Nanobody changes against an HTH tetR-type protein

The target is an HTH tetR-type domain-containing protein from Liquorilactobacillus satsumensis: MTLQKQTSRHGKQLEMAILTTVWEQINKVGYQELTIKEVAQLAHTNTNTVYRHWQNKAVLVLAACAQFGPKPKNTAFQYWKAAR

The starting nanobody binder, numbered sequentially along its chain: QVQLAESGGGLVQAGGSLRLSCAASGRTSSLYFWGWFRQAPGKERDFVAGIFLSDGTTYYADSVKGRFTITRDNYKNTLYLQMDSLKPEDTAVYYCKGLVVIDGGLRTEDVWGQGTLVTVSS

Backbone model:
């Protein structure tokens, strides 16, 4: 079992796995403790792959909140209002 | 794709009122957050008011609470900002902004209008 086999997932499947990981980590440890490096590790991918799809942590969190529902709506809102 | 267009800006005396409108067109069902920002001369763009479209929750900057009211007309796909008790410090270009969900829910994108000028004279 190697990490290289995990990187062969098709694009949407990998993106969904990343967002699922983000959602689980937000619910488990909260936003302040969430890191792109840890998300990549838990999703069995690398940080470059995550950044290719979401340019920063705020964009990634917004996408996860949009995908999985409104529970952290106040947190998602804070990210949205801070963007410029 | 969503497009936003503001209207309703103008010149108003301090203490007066003004209502801004933001008309949305395109795939408006993809809007997640919808709101107003403003940029005063020489200042950075600041949040004014917003709404979470899923449940209607509203948010206001402290500087406008009690004076400004955000509302939405689902039939017209239009967002409103009612501005009462206006002050010279409210003078700014007001921008409508939306957060849209795209790519089957995998991404989000910010959409901005072109802005409408509000001038509050003393």
């Amino acid at each position: 079992m190697t990490l290289q086999k995990q990187t062969s997932r098709h694009g949407k499947q990998l993106e969904m796995a990343i967002l699922t990981t983000v959602w689980e980590q937000i619910n488990k440890v909260g936003y302040q403790e969430l890191t792109i490096k840890e998300v990549a590790q838990l999703a069995h991918t690398n940080t470059n792959t995550v950044y290719r799809h979401w340019q920063n942590k705020a964009v990634l969190v917004l996408a996860a909140c949009a995908q999985f529902g409104p529970k952290p709506k106040n947190t998602a809102f804070q990210y949205w209002k801070a963007a410029r | 794709q969503v497009q936003l267009a503001e209207s309703g800006g103008g010149l108003v005396q301090a203490g007066g009122s003004l209502r801004l409108s933001c008309a949305a067109s395109g795939r408006t069902s993809s809007l997640y957050f919808w709101g107003w920002f403003r940029q005063a001369p020489g200042k950075e763009r600041d949040f004014v008011a917003g709404i979470f479209l899923s449940d209607g929750t509203t948010y206001y900057a402290d500087s406008v609470k009690g004076r400004f009211t955000i509302t939405r007309d689902n039939y017209k796909n239009t967002l409103y900002l009612q501005m009462d008790s206006l002050k010279p410090e409210d003078t700014a270009v007001y921008y409508c902004k939306g957060l849209v969900v795209i790519d089957g829910g995998l991404r989000t994108e910010d959409v901005w209008g072109q802005g409408t000028l509000v001038t509050v004279s003393s």

Every structure and outcome here is a computed prediction, not a laboratory measurement.

1. Q: F52L+K97L+L99I alters the starting binder. In CDR2, Phe52 rests against target Pro70 and Lys73. In CDR3, Lys97 and Leu99 touch target Trp80, and Lys97 hydrogen-bonds to the Trp80 and Ala83 backbone. Is this a better predicted binder than the template, meaning the best design so far?
A: No, a far poorer one, with no reliable placement on the target. Leucine cannot make the lysine's hydrogen bonds, but any of the changes could be responsible.

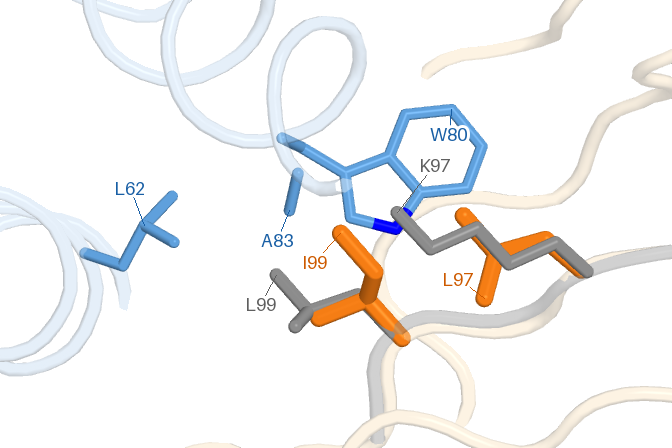
K97L and L99I, overlaid on the earlier pose near target Leu62, Trp80 and Ala83, with old side chains gray, new ones orange and target residues blue. The close-ups each come from a single predicted structure, whose polar contacts are dashed; the text follows the consensus of the predictions, so the two can differ.

2. Q: K97I+G104E replaces the same lysine and CDR3's Gly104, which grazes target Gln67. Would it help or hurt the predicted interaction?
A: Hurt, and the binding position becomes uncertain. Losing the polar tip at 97 or restricting the flexible glycine could explain it.

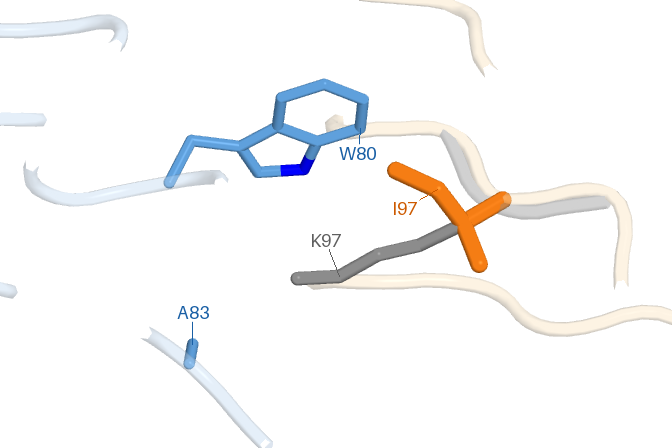
K97I, overlaid on the earlier pose near target Trp80 and Ala83.

3. Q: Y59R+G104T changes that glycine and CDR2's Tyr59, which hydrogen-bonds to target Asn74 and lies against Phe77. Does it make a better or worse predicted binder?
A: A much worse one, without a dependable pose. Arginine may suit this aromatic, lysine-flanked patch poorly, though the threonine could also be responsible.

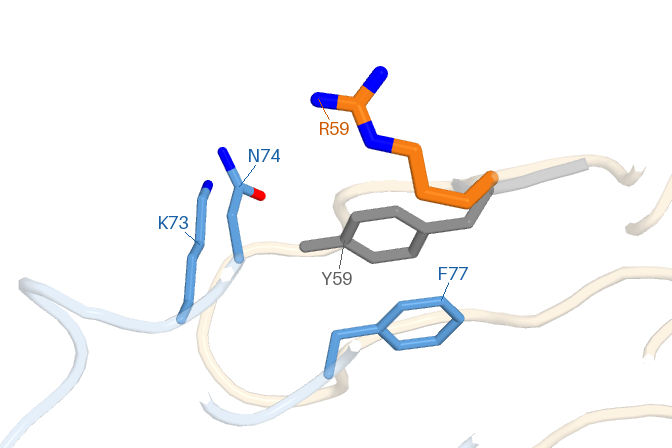
Y59R, overlaid on the earlier pose near target Lys73, Asn74 and Phe77.

4. Q: F33A+T57S+D110G trims three side chains. CDR1's Phe33 contacts target Ala76, Phe77 and Trp80, CDR2's Thr57 touches and hydrogen-bonds to target Lys73, and CDR3's Asp110 hydrogen-bonds to target Trp80. Does predicted binding improve?
A: No, it regresses, and no clear pose emerges. Removing a ring from an aromatic cluster is a plausible cause, but is not tested alone.

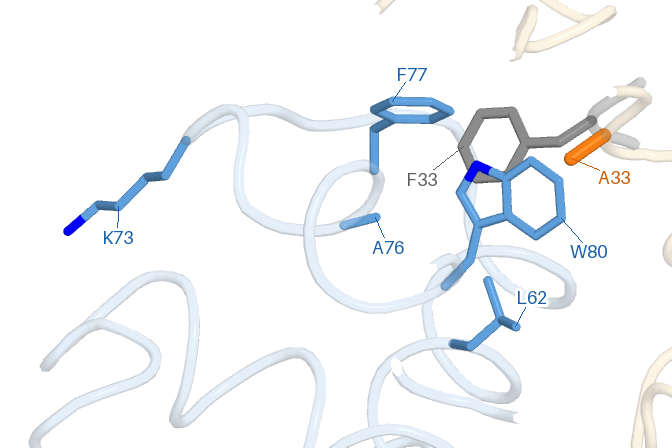
F33A near target Ala76, Phe77 and Trp80.

5. Q: T57I+L99S replaces the binder's Thr57, bonded to target Lys73, and its Leu99, which leans on target Trp80. Does it bring stronger predicted binding?
A: No, binding is predicted to weaken greatly, with no settled placement. Isoleucine lacks the bonding hydroxyl and serine offers little hydrophobic surface, so either may contribute.

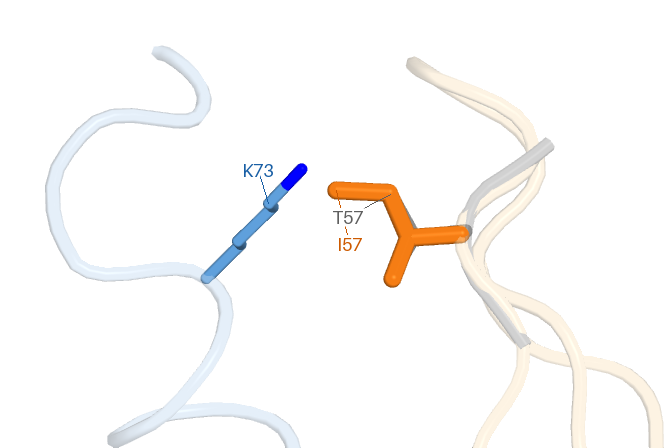
T57I, overlaid on the earlier pose beside target Lys73.

6. Q: F33A+F52N removes the binder's rings against target Ala76, Phe77 and Trp80 and against target Pro70 and Lys73. Is predicted binding better, worse or the same?
A: Worse, and the pose is unreliable. Both designs containing F33A lose ground, suggesting that this ring matters, although each includes other changes.

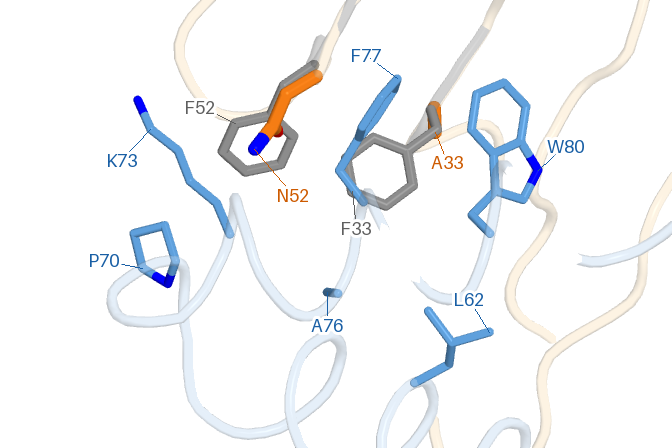
F33A and F52N, overlaid on the earlier pose near target Pro70, Lys73, Phe77 and Trp80.

7. Q: F52D+D110L replaces the binder's Phe52, against target Pro70 and Lys73, and its Asp110, hydrogen-bonded to target Trp80. Is this a better predicted binder than the template?
A: Yes, and it becomes the template. Leu110 meets target Val59 and Ala83, while Asp52 only brushes target Lys73 and Phe77. The binder's Leu99, Gly104 and Thr108 gain contacts with target Leu62, Gln67 and Val59, respectively, though its Tyr32 loses contacts and Thr57 a hydrogen bond. Leucine probably suits this nonpolar patch better than a charge, but the two changes are not separated.

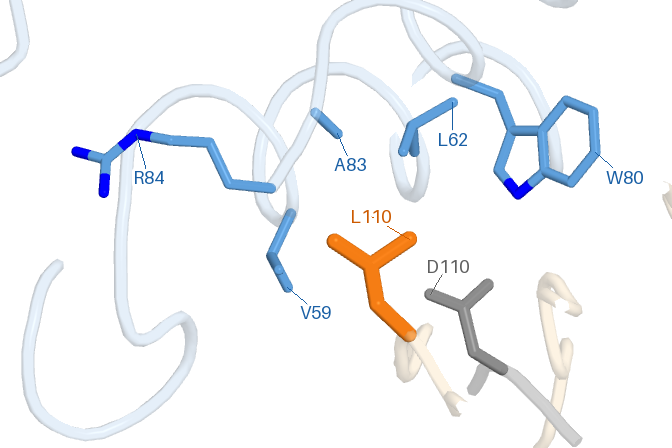
D110L near target Val59, Leu62, Trp80 and Ala83.

8. Q: S54N changes a CDR2 serine that scarcely reaches target Lys73. Would it help or hurt the predicted interaction?
A: Neither, really, so the template keeps serine. Asparagine makes equally little contact, and a polar swap at the rim probably has little to affect.

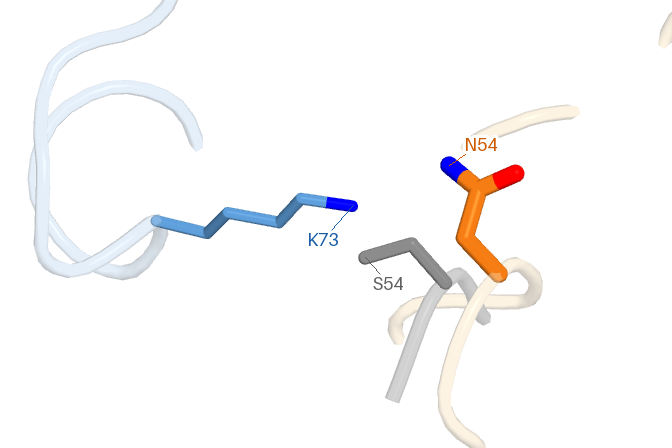
S54N beside target Lys73.

9. Q: T108S changes a CDR3 threonine that hydrogen-bonds to the backbone of target Val59 and touches Leu62 and Ala63. Does it make a better or worse predicted binder?
A: A worse one. Serine adds a hydrogen bond to the target's Ala63 backbone but loses Leu62, and the binder's Gly104 loses its bond to target Gln67. Nonpolar bulk seems more valuable here than extra hydrogen bonding.

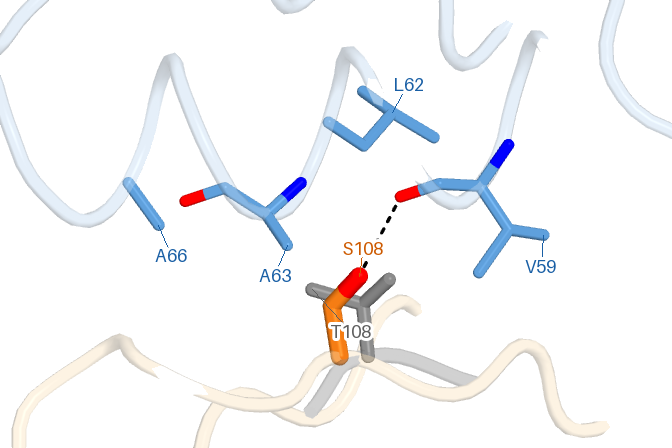
T108S near target Val59, Leu62 and Ala63.

10. Q: T108S+L110S repeats that change and also replaces the binder's Leu110, which sits against target Val59 and Ala83. Does predicted binding improve?
A: No, it regresses sharply, with no trustworthy pose. The drop exceeds that from T108S alone, suggesting that the leucine's hydrophobic contact matters.

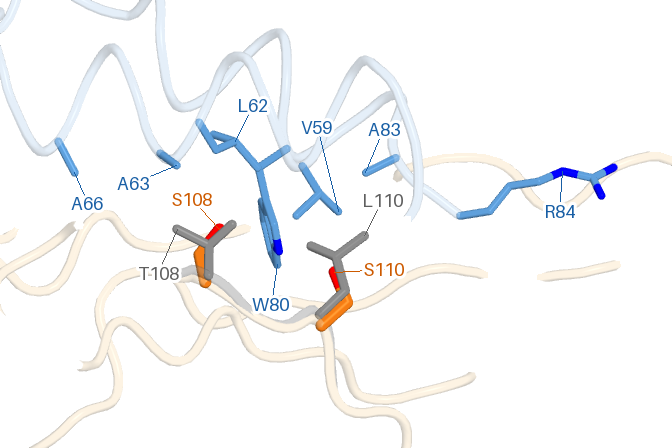
T108S and L110S near target Val59, Leu62, Ala63 and Ala83.

11. Q: F33R replaces the CDR1 ring that contacts target Ala76, Phe77 and Trp80. Does it bring stronger predicted binding?
A: No, predicted binding is far weaker and the placement unclear. This single change suggests that the hydrophobic patch needs a ring and tolerates a charge poorly.

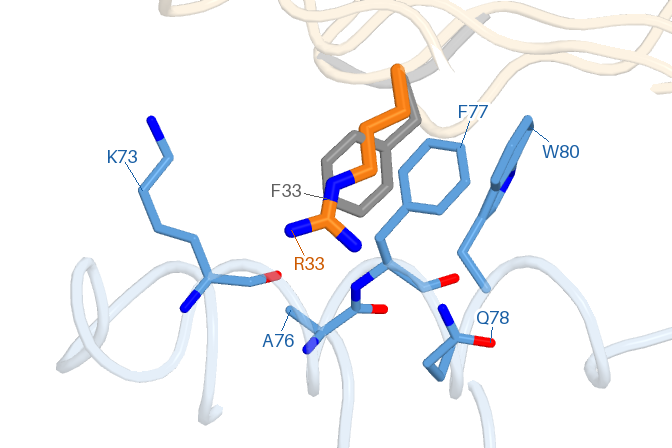
F33R, overlaid on the earlier pose near target Ala76, Phe77 and Trp80.

12. Q: K97M replaces the binder lysine that touches target Trp80 and hydrogen-bonds to the Trp80 and Ala83 backbone. Is predicted binding better, worse or the same?
A: Far worse, with no convincing pose. Methionine has similar reach but cannot donate those bonds. Together with the leucine and isoleucine designs, this points to a need for hydrogen bonding at 97.

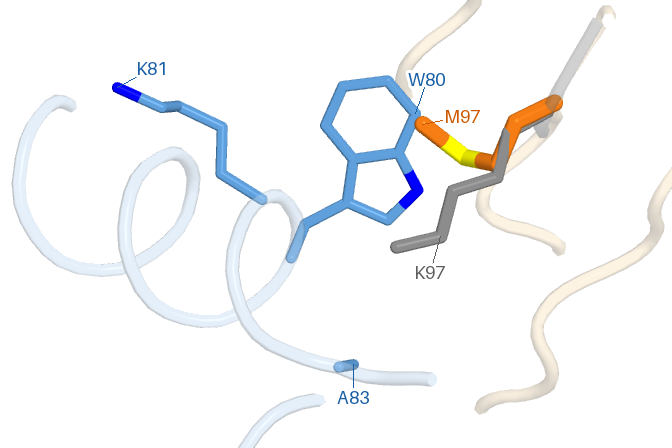
K97M, overlaid on the earlier pose near target Trp80, Lys81 and Ala83.

13. Q: L106F changes a CDR3 leucine that touches target Lys12 and Met16, with its backbone hydrogen-bonded to target Trp54. Is this a better predicted binder than the template?
A: Yes, and it is carried forward. Phe106 keeps those contacts and adds target Glu15, Leu19 and Gln67, probably because the ring fills the space more fully. The binder's Asp103 gains a salt bridge to target Lys12, though it also nears the like-charged Glu15.

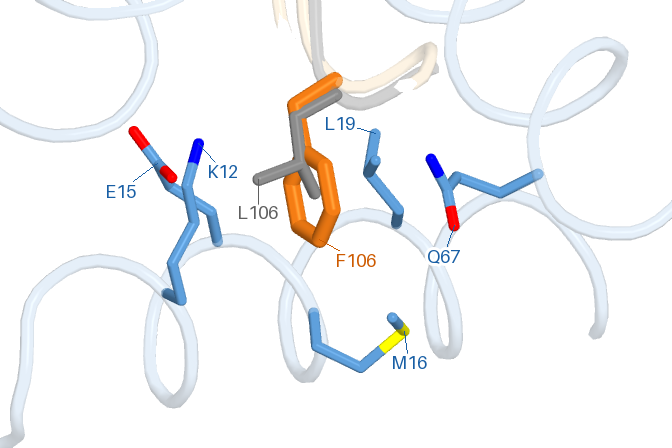
L106F near target Lys12, Glu15, Met16, Leu19 and Gln67.

14. Q: G50P+F106Y changes CDR2's Gly50, which barely reaches target Phe77, and Phe106, nestled among target Lys12, Glu15, Met16, Leu19 and Gln67. Would it help or hurt the predicted interaction?
A: Hurt, badly. Pro50 gains target Phe77, Trp80 and Lys81, but the binder's Phe47 loses target Phe77 and Tyr106 loses target Leu19. Proline may distort the binder's backbone, or the hydroxyl may fit poorly beside the leucine.

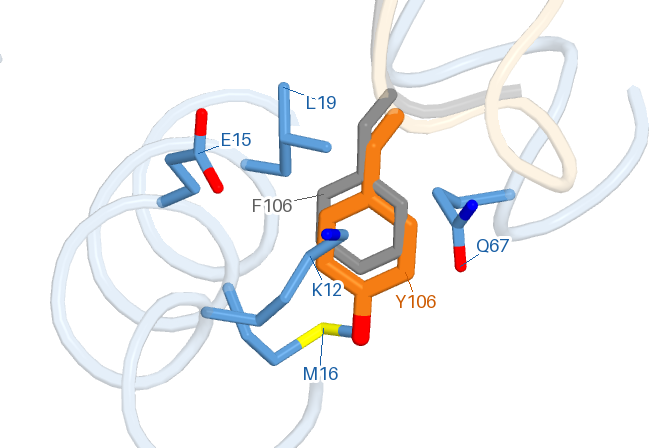
F106Y near target Lys12, Glu15, Met16, Leu19 and Gln67.

15. Q: I51L+K97H+T108I changes three binder residues. CDR2's Ile51 skims target Phe77, Lys97 bonds to the target's Trp80 and Ala83 backbone, and Thr108 bonds to target Val59 while touching Leu62 and Ala63. Does it make a better or worse predicted binder?
A: A better one, which becomes the template. The pose shifts: His97 touches and hydrogen-bonds to target Tyr79, Ile108 lies against target Val59 and Ala63, and Leu51 grazes target Trp80. The binder's Phe33 trades target Phe77 for Leu62 and Tyr79. Histidine preserves hydrogen bonding and isoleucine adds nonpolar bulk, which may both help, but no change is isolated.

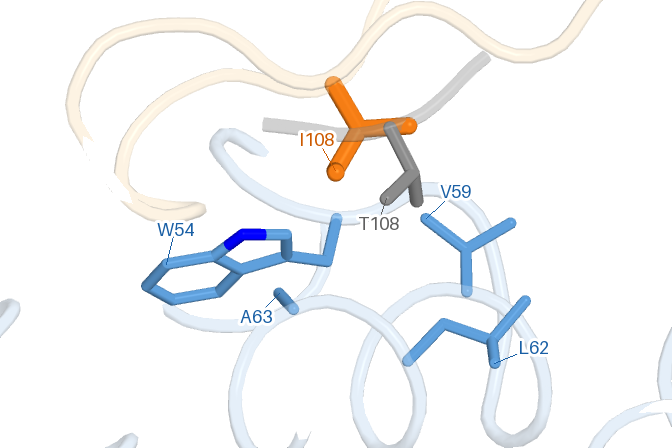
T108I near target Trp54, Val59, Leu62 and Ala63.

16. Q: F33Y+Y59V changes the binder's Phe33, now against target Leu62, Lys71, Ala76, Tyr79 and Trp80, and its Tyr59, against target Ala76 and Trp80. Does predicted binding improve?
A: No, it regresses. Tyr33 gains a hydrogen bond to the target's Ala76 backbone but loses Lys71, and the new valine reaches only target Trp80. Lost packing may outweigh the added bond, with either change possibly responsible.

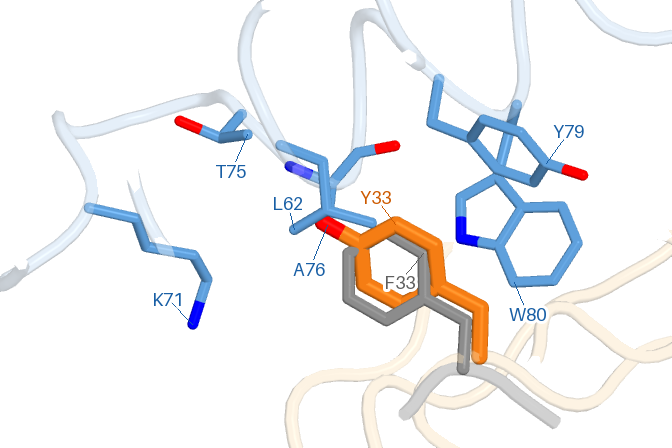
F33Y near target Leu62, Lys71, Ala76, Tyr79 and Trp80.

17. Q: I108V shortens the binder side chain that lies against target Val59 and Ala63. Does it bring stronger predicted binding?
A: No, predicted binding weakens greatly. Valine loses target Val59, and the binder's Gly104 and Gly105 lose backbone hydrogen bonds to target Gln67 and Trp54. The longer side chain probably helps seat the whole loop.

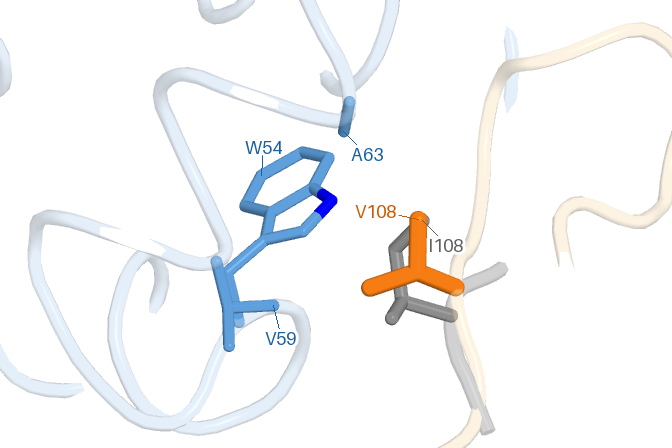
I108V near target Trp54, Val59 and Ala63.

18. Q: Y59G+D103S+F106Y changes the binder's Tyr59, against target Ala76 and Trp80, its Asp103, salt-bridged to target Lys12, and its Phe106, against target Lys12, Glu15, Met16 and Leu19. Is predicted binding better, worse or the same?
A: Far worse. Gly59 only brushes target Phe77, and Ser103 has just a backbone hydrogen bond to target Lys12. Tyr106 keeps its neighbors and adds target Gln67 and a backbone bond to Trp54, so its contacts do not explain the drop. The missing ring at 59 and the lost salt bridge are likelier causes.

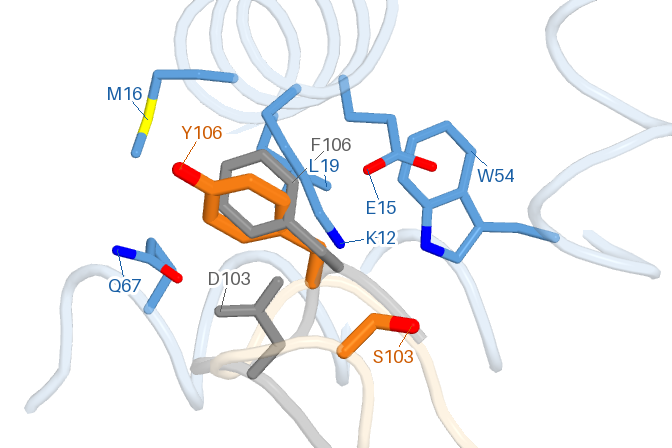
F106Y and D103S near target Lys12, Glu15, Met16 and Leu19.

The best binder overall is design 15, which carries I51L+F52D+K97H+L106F+T108I+D110L. It has a confidently modelled interface and is predicted to bind far better than the starting nanobody.

Its sequence: QVQLAESGGGLVQAGGSLRLSCAASGRTSSLYFWGWFRQAPGKERDFVAGLDLSDGTTYYADSVKGRFTITRDNYKNTLYLQMDSLKPEDTAVYYCHGLVVIDGGFRIELVWGQGTLVTVSS

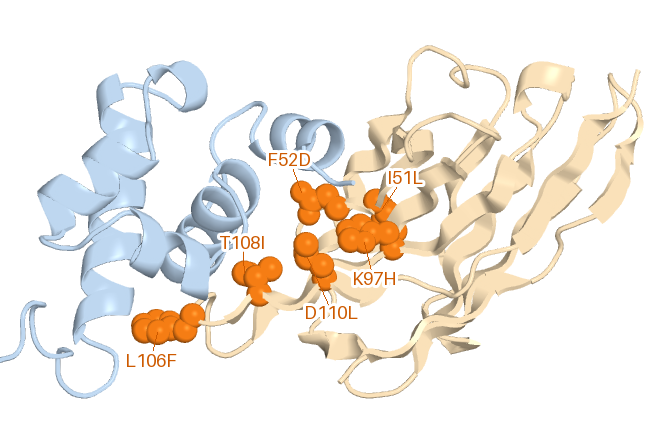
The final complex, with the target pale blue, the binder pale orange and side chains that differ from the start as orange spheres.

Against this target, the predictions favor large hydrophobic side chains on the helical surfaces. The binder's Phe106 covers target Met16 and Leu19, Ile108 fits against target Val59 and Ala63, and Leu110 meets target Gln55 and Tyr79. The binder's Phe33 spans target Leu62, Tyr79 and Trp80, with its Tyr59 and framework Phe37 and Phe47 also against that tryptophan. Single changes support positions 33, 106 and 108 most directly.

The predictions also favor well-placed polar groups. Binder position 97 appears to need a hydrogen-bonding side chain, here histidine against target Tyr79. The binder's Asp46, Asp52 and Asp103 pair with target Arg84, Lys71 and Lys12, respectively, although none is tested alone. Its Gly104 and Gly105 hold CDR3 to target Gln67 and Trp54 through backbone bonds.

The changes to avoid, by these predictions, are a charge at binder position 33, a purely nonpolar residue at 97, and smaller side chains at 108 or 110. Designs that replace Tyr59, Leu99 or Gly104, or put tyrosine at 33 or 106, also fare worse, but always alongside other changes, so those warnings are less certain.